Shaping a minibinder against an Amycolatopsis protein

The surface this binder covers is a mostly helical, nonpolar patch, rich in leucine and valine and bordered by charged side chains. It belongs to the target, a putative zinc-finger domain-containing protein from Amycolatopsis.

Target sequence: MASFCPLGVSAAAYLIGILDETERADFERHIRFCRSCRQEVDDLTPVVRLLQAMKADLATKKRTRNR

Starting binder, 85 residues: GRRRKLDVELRVRYDEDSNDVEVDVKIKDGDDELTFRFSIRGNTLYIRVNGDSPRSVRIDRDSSLEDMIAFAFKVVKAVVALIRA

Modelled complex:
């Protein structure tokens, strides 16, 4: 079943912290009763933390010849 | 849209015997280009950037090919959001 979230906000945006205060509050309220969105937050939390730790490496990727 | 277009290319390789997925990702944003690879093996995501410092995290998801591809798109969207934040 496709996940239909009326907010149109991804868990990734929430975890990264780019939602404004209203969007964040709405998303936090939404996941209290939406198991699908709560599961997505749980699934992506370790991935987002890893990506944040790798941000410097990601910023240098335009030099794809570098190892 | 208000944001400039991103050129995103995904090449997905699926190994039917192991049920592993490997994704090569190229993201072009103007003059900037990001290339990385990640693999989904069972419940573990491995990320390699330019063949260096491979890192991994556990993921909790179904193992169907469709679900793995959907998860890969979510990872790509997270990367885009992070590098533009």
């Amino acid at each position: 079943m496709a996940s239909f979230c009326p907010l149109g906000v991804s868990a990734a945006a929430y975890l990264i912290g780019i939602l404004d205060e209203t969007e964040r509050a709405d998303f936090e309220r939404h996941i209290r009763f939406c198991r699908s969105c709560r599961q997505e937050v749980d699934d992506l939390t370790p991935v987002v933390r890893l990506l944040q730790a790798m941000k410097a490496d990601l910023a240098t990727k335009k030099r794809t010849r570098n190892r | 849209g208000r944001r400039r277009k991103l050129d995103v290319e995904l090449r997905v390789r699926y190994d039917e015997d192991s049920n592993d997925v490997e994704v090569d990702v190229k993201i072009k944003d103007g003059d900037d280009e990001l290339t990385f690879r990640f693999s989904i093996r069972g419940n573990t995501l491995y990320i390699r950037v330019n063949g260096d410092s491979p890192r991994s995290v556990r993921i909790d998801r179904d193992s169907s090919l469709e679900d793995m591809i959907a998860f890969a798109f979510k990872v790509v969207k997270a990367v885009v959001a992070l590098i533009r934040a």

At the outset, three strands and a helix of the binder cover target residues including Val47, Leu50, Leu51, Met54 and Leu58, with salt bridges to the target's Glu40, Asp57 and Lys62. All structures here are computed, so every effect on binding is a prediction, not a measurement. Each variant is made from the best design so far and compared with it.

Variant 1. What follows from mutating valine 49 to leucine and arginine 84 to alanine in the binder? Val49, on strand 4, rests against the target's Met54 and Leu58, while Arg84, on the helix, has no lasting target contact. Prediction: binding is improved, and both mutations are carried forward. Leu49 packs against Leu58 only, Ala84 finds no partner, and the binder shifts, gaining a hydrogen bond from its Leu82 backbone to the target's Lys55. The longer leucine may encourage a better seating, but neither mutation can be credited alone.

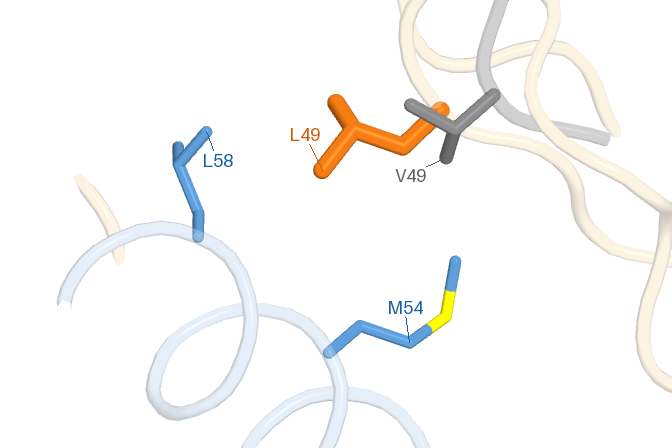
Valine 49 to leucine near target Met54 and Leu58, with the old binder laid onto the new pose, the old side chain gray, the new one orange and target residues blue. The close-ups each come from a single predicted structure, whose polar contacts are dashed; a bond that most other predictions lack is treated as absent in the text.

Variant 2. On the binder's helix, Val79 lies against the target's Leu51. What does one extra carbon do, in mutating valine 79 to isoleucine? Prediction: the mutation improves binding and joins the best design so far. Ile79 still meets Leu51. Elsewhere, binder Phe36 gains packing with target Met54 and binder Phe71 with target Asp43, while binder Ile47 loses it with Leu51. Isoleucine probably fills the space a little more fully while keeping valine's branched shape.

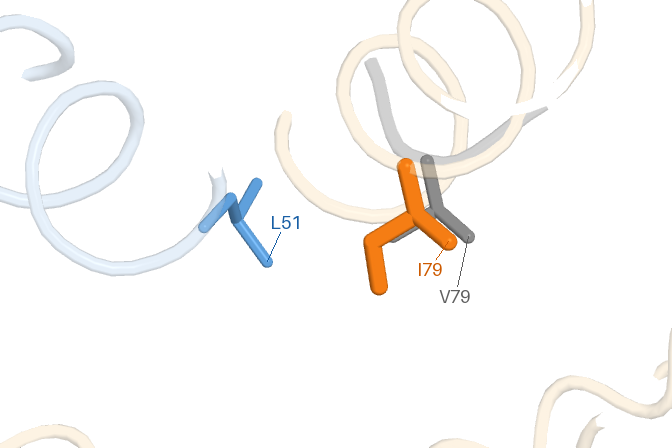
Valine 79 to isoleucine, beside target Leu51.

Variant 3. Gly51 sits in a binder loop and makes no consistent contact with the target. Does mutating glycine 51 to proline matter? Prediction: binding is greatly reduced, so glycine stays. The variant has no reliably modelled placement on the target. Glycine allows backbone angles that proline's ring forbids, so the mutation may distort the loop and the strands it connects.

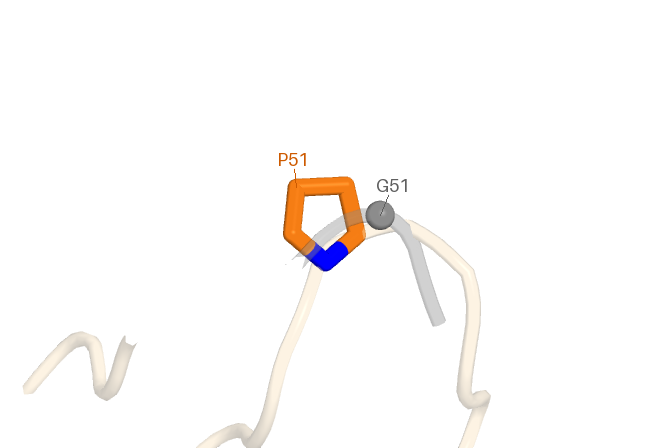
Glycine 51 to proline, laid onto the earlier design's pose, with no target residue near enough to draw.

Variant 4. What about valine 57 to leucine together with aspartate 60 to asparagine? Val57, on binder strand 5, covers the target's Pro46, Val47 and Leu50, and the loop residue Asp60 grazes target Asp43. Prediction: binding is essentially unchanged, and neither mutation is kept. Both new residues keep the old partners. Binder Ile47 trades target Leu50 for Leu51, and the packing recently gained by Phe36 and Phe71 is lost. Removing a negative charge near Asp43 may offer little when the contact is so faint.

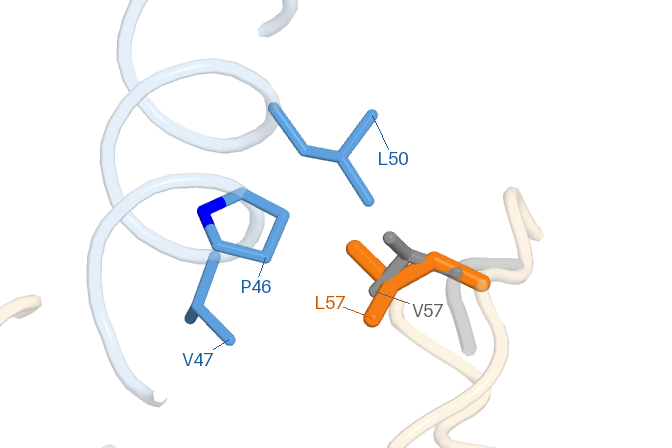
Valine 57 to leucine, with target Pro46, Val47 and Leu50.

Variant 5. Leu34, on binder strand 3, leans on target Leu58, and Asp60 still skims target Asp43. How do leucine 34 to methionine and aspartate 60 to histidine fare together? Prediction: the pair leaves binding about the same and is set aside. Met34 packs against Leu58, and His60 hardly reaches Asp43. Methionine seems to supply a similar nonpolar surface, while position 60 again looks peripheral.

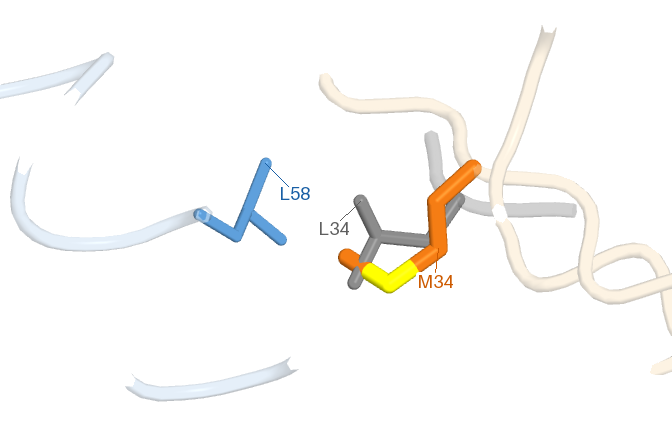
Leucine 34 to methionine, next to target Leu58.

Variant 6. In the best design so far, Asp32 on strand 3 only just reaches the target's Lys62. What comes of lengthening it, by mutating aspartate 32 to glutamate? Prediction: there is no appreciable change in binding, and Asp32 remains. Glu32 does form a salt bridge with Lys62. The attraction may be offset by the cost of shedding water and ordering two flexible side chains.

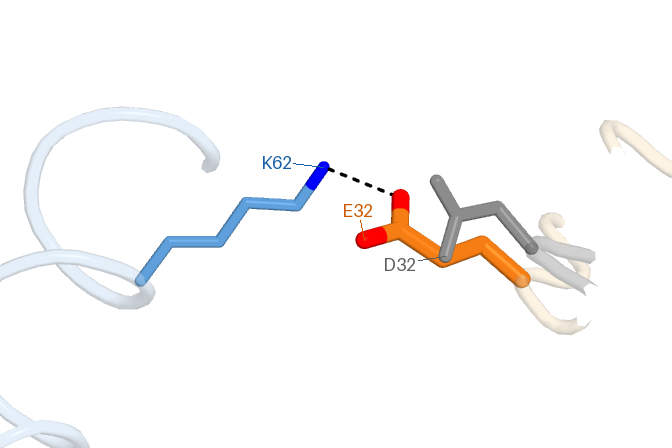
Aspartate 32 to glutamate, with target Lys62.

Variant 7. What is the effect of mutating arginine 48 to glutamine, on binder strand 4, where the arginine brushes target Met54? Prediction: binding holds about level, and the mutation is not adopted. Gln48 touches Met54 just as lightly. Binder Ile47 gains packing with target Leu51, while binder Phe36 and Val57 lose theirs with Met54 and Val47, respectively. The charge at position 48 appears to contribute little.

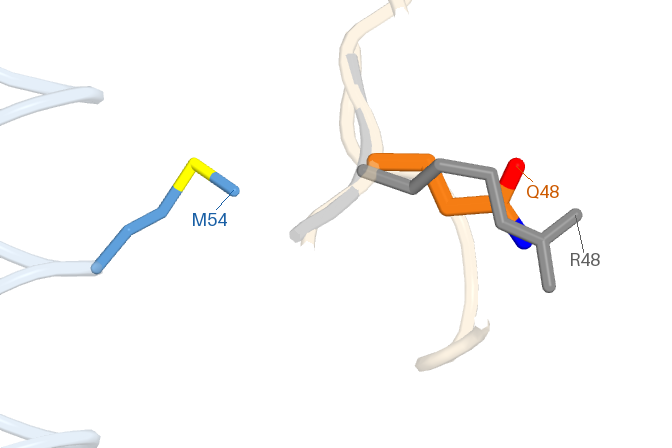
Arginine 48 to glutamine, near target Met54.

Variant 8. Suppose one side chain shrinks and another grows: what do leucine 49 to alanine and leucine 82 to phenylalanine do? Leu49 contacts target Leu58, while Leu82, on the binder's helix, nestles among target Ile16, Leu51, Gln52 and Lys55. Prediction: binding is sharply reduced, and both leucines stay. Ala49 merely grazes target Met54. Phe82 keeps the same neighbours but loses the backbone hydrogen bond to Lys55, and binder Val57 and Phe71 no longer pack against target Val47. A gap at 49, crowding at 82, or both could be responsible.

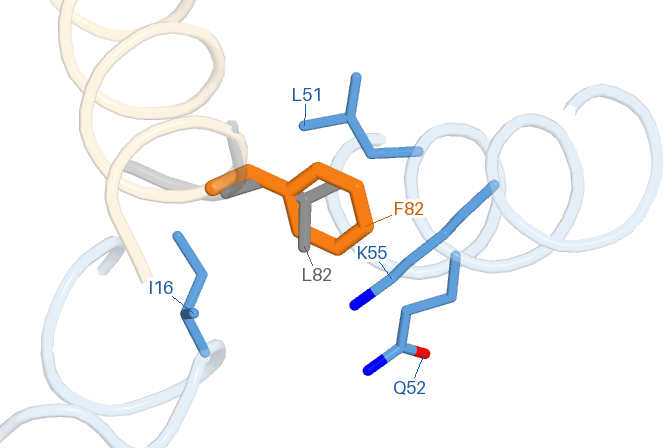
Leucine 82 to phenylalanine, among target Ile16, Leu51, Gln52 and Lys55.

Variant 9. Ile47, on binder strand 4, presses against the target's Leu50 and Met54. How does the interface respond to mutating isoleucine 47 to valine? Prediction: binding is effectively unchanged, so Ile47 is retained. The valine reaches both partners, which probably explains the tolerance. Binder Phe36 again loses its packing with Met54 at no evident cost, suggesting that this contact is dispensable.

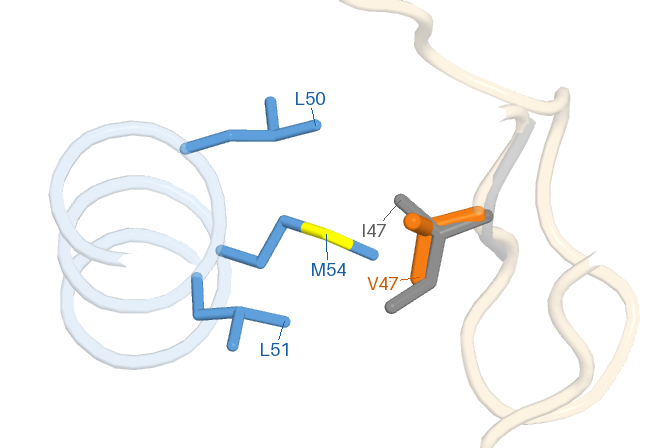
Isoleucine 47 to valine, with target Leu50, Leu51 and Met54.

Variant 10. Ala78, on the binder's helix, lightly touches target Ala12, Ile16, Val48 and Leu51. What happens on mutating alanine 78 to glycine? Prediction: removing the methyl group reduces binding, and alanine stays. Gly78 no longer reaches Val48, and binder Phe36 loses its packing against Leu51. Glycine may leave a small cavity, and its flexibility may also make the helix less stable.

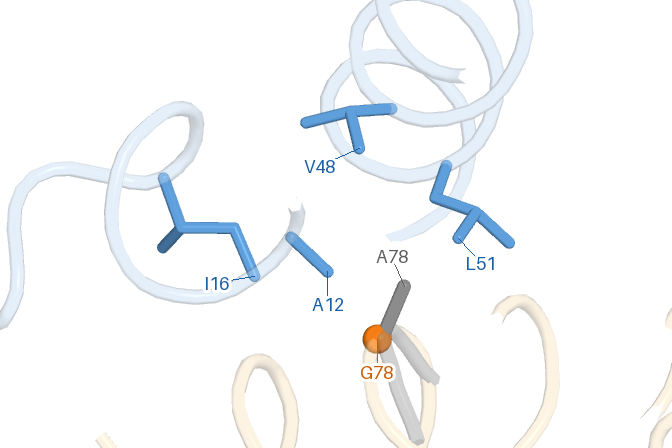
Alanine 78 to glycine, facing target Ala12, Ile16, Val48 and Leu51.

Variant 11. The binder's last residue, Ala85, has only glancing contact with target Ile18 and Lys55. Does mutating alanine 85 to glutamine make a difference? Prediction: binding comes out much the same, and the mutation is left behind. Gln85 packs against Ile18 and forms a hydrogen bond with Lys55. Chain ends are often mobile, so holding this one in place may cost as much as the contacts return.

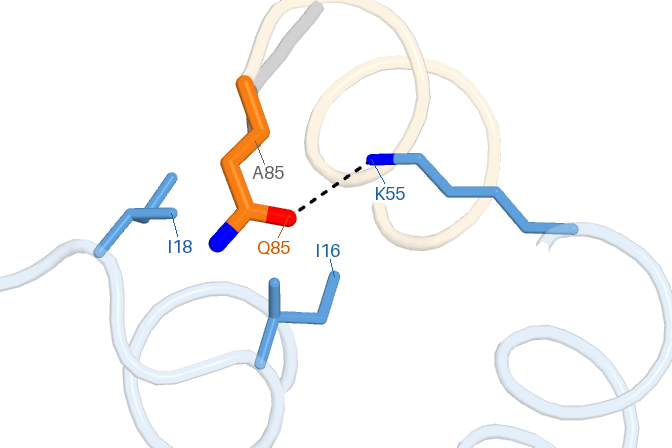
Alanine 85 to glutamine, near target Ile16, Ile18 and Lys55.

Variant 12. What if only the branching changes, by mutating isoleucine 59 to leucine in a binder loop that skirts target Val47? Prediction: binding is about unchanged, and Ile59 stays. Leu59 makes faint contact with target Asp43 and Val47, while binder Val57 loses its packing with Val47. Neither isomer engages the target closely, which may be why they are interchangeable.

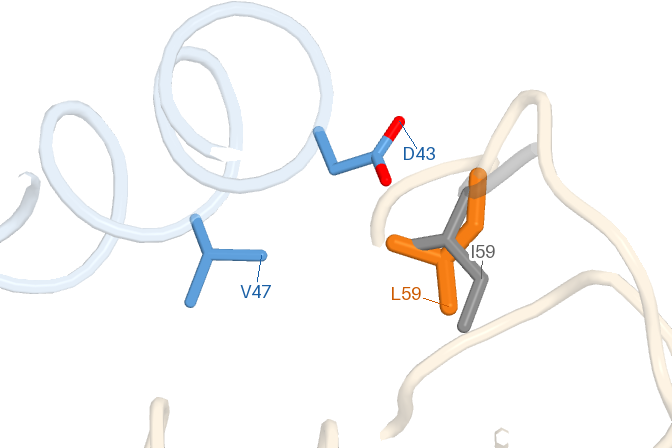
Isoleucine 59 to leucine, beside target Asp43 and Val47.

Variant 13. Binder Ile47 meets target Leu50 and Met54, and binder Ile79 meets target Leu51. What results from combining isoleucine 47 to leucine with isoleucine 79 to tyrosine? Prediction: a large reduction in binding follows, and both mutations are dropped. Leu47 keeps only Leu50, and Tyr79 stays against Leu51. Binder Leu49 picks up Met54, but binder Phe36 loses Leu51 and Met54, and the salt bridge from binder Asp52 to target Lys61 disappears. The tyrosine ring may wedge the surfaces apart, though this pair cannot separate the two effects.

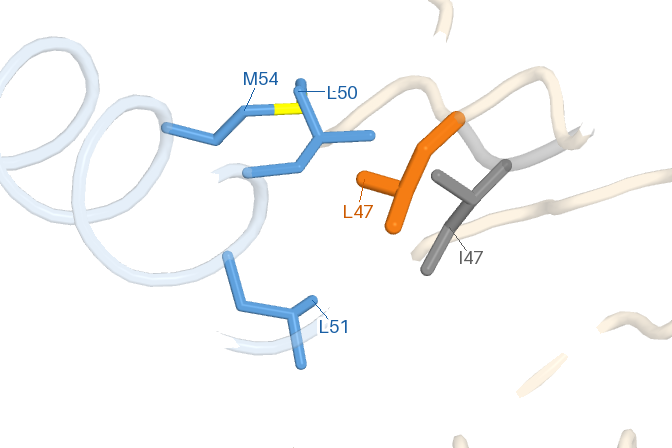
Isoleucine 47 to leucine, with target Leu50, Leu51 and Met54.

Variant 14. How does a ring without the hydroxyl behave against target Leu51, when isoleucine 79 to phenylalanine is the only mutation? Prediction: binding is again greatly reduced, so Ile79 stays. Phe79 still contacts Leu51, and binder Val57 loses its packing with target Val47, a change too modest to explain the result. Taken together, the variants at 79 suggest a space that valine underfills, isoleucine suits and an aromatic ring overcrowds.

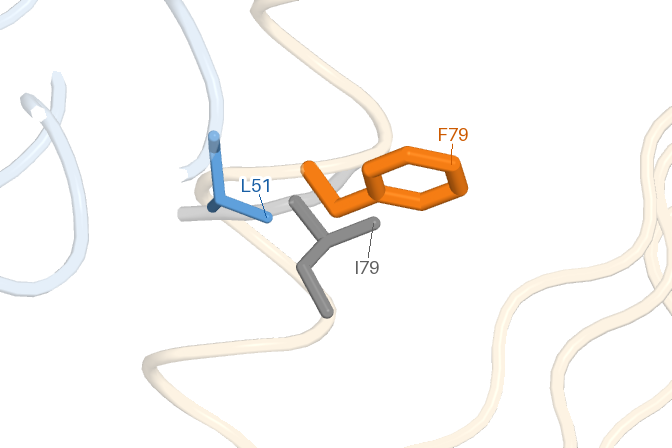
Isoleucine 79 to phenylalanine, beside target Leu51.

Variant 15. On the binder's helix, Val75 sits against target Val47, and Ala78 lies just within reach of target Ala12, Ile16, Val48 and Leu51. What do valine 75 to phenylalanine and alanine 78 to arginine bring? Prediction: together they reduce binding severely, and neither is kept. No trustworthy arrangement of the complex emerges, so the new contacts are unknown. Both add bulk, and arginine brings charge to a nonpolar patch, so either could disrupt the fit.

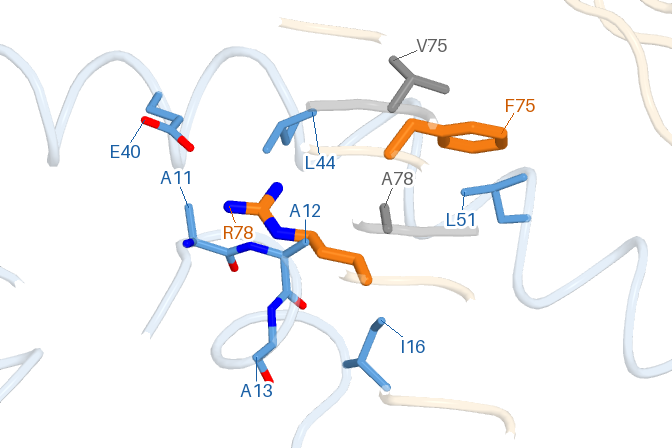
Valine 75 to phenylalanine and alanine 78 to arginine, laid onto the earlier design's pose, with target residues including Ala12, Ile16, Leu44 and Leu51.

Variant 16. Ala81, also on the binder's helix, makes slight contact with target Ile16 and Ile18. What does mutating alanine 81 to leucine do? Prediction: binding is improved, and the mutation is kept. Leu81 packs against the target's Ala13 and Ile18. Leucine suits a helix, and here it probably has room to cover nonpolar surface that alanine leaves open.

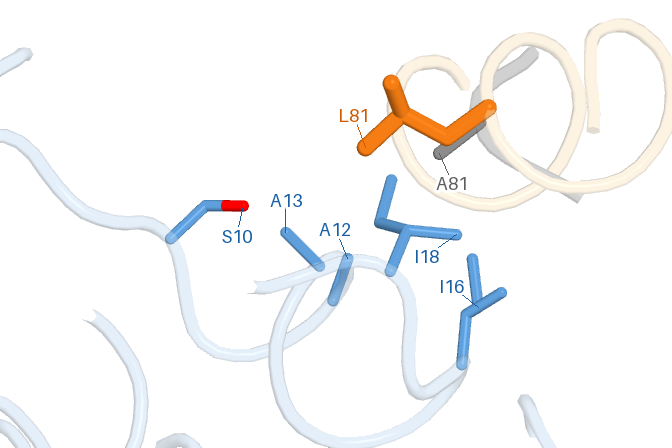
Alanine 81 to leucine, with target Ser10, Ala12, Ala13, Ile16 and Ile18.

The best design overall is variant 16, which carries valine 49 to leucine, valine 79 to isoleucine, alanine 81 to leucine and arginine 84 to alanine. Its predicted binding is greatly improved over the start, and its interface is modelled with confidence.

Final sequence: GRRRKLDVELRVRYDEDSNDVEVDVKIKDGDDELTFRFSIRGNTLYIRLNGDSPRSVRIDRDSSLEDMIAFAFKVVKAIVLLIAA

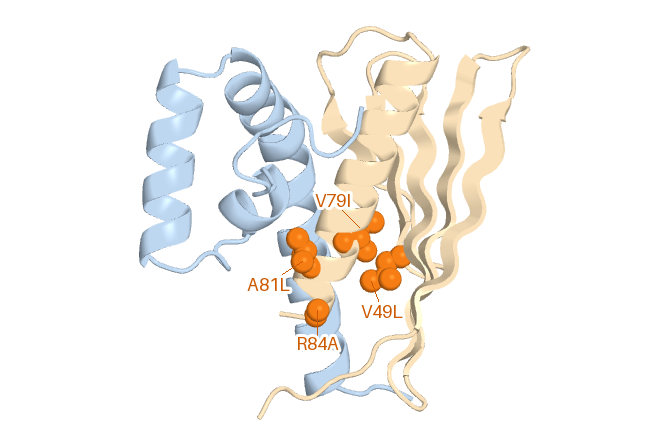
The whole final complex, with the target pale blue, the binder pale orange and the side chains that differ from the start as orange spheres.

What, then, does this target want from a binder? The predictions favor a closely fitted nonpolar face. From the binder's strands, Leu34 and Leu49 cover target Leu58, while Phe36, Leu45, Ile47 and Val57 between them cover target Val47, Leu50, Leu51 and Met54. From the helix, Phe71 and Val75 meet target Val47. Further along, the favored side chains are a small alanine at 78, isoleucine at 79 against target Leu51, and leucine at 81 against target Ala13 and Ile18. Binder Leu82 lies among target Ile16, Leu51 and Gln52, its backbone hydrogen-bonded to Lys55.

Around this face, binder Asp52, Arg55, Arg61 and Lys74 pair with target Lys61, Asp57, Asp43 and Glu40, respectively, although added polar contacts at binder positions 32 and 85 bring no predicted gain. The predictions argue against aromatic rings at binder position 79, glycine at 78 and proline at 51. They also disfavor alanine at 49 with phenylalanine at 82, and phenylalanine at 75 with arginine at 78, each tested only as a pair. What they favor is moderate aliphatic growth where the target's nonpolar surface appears to leave room.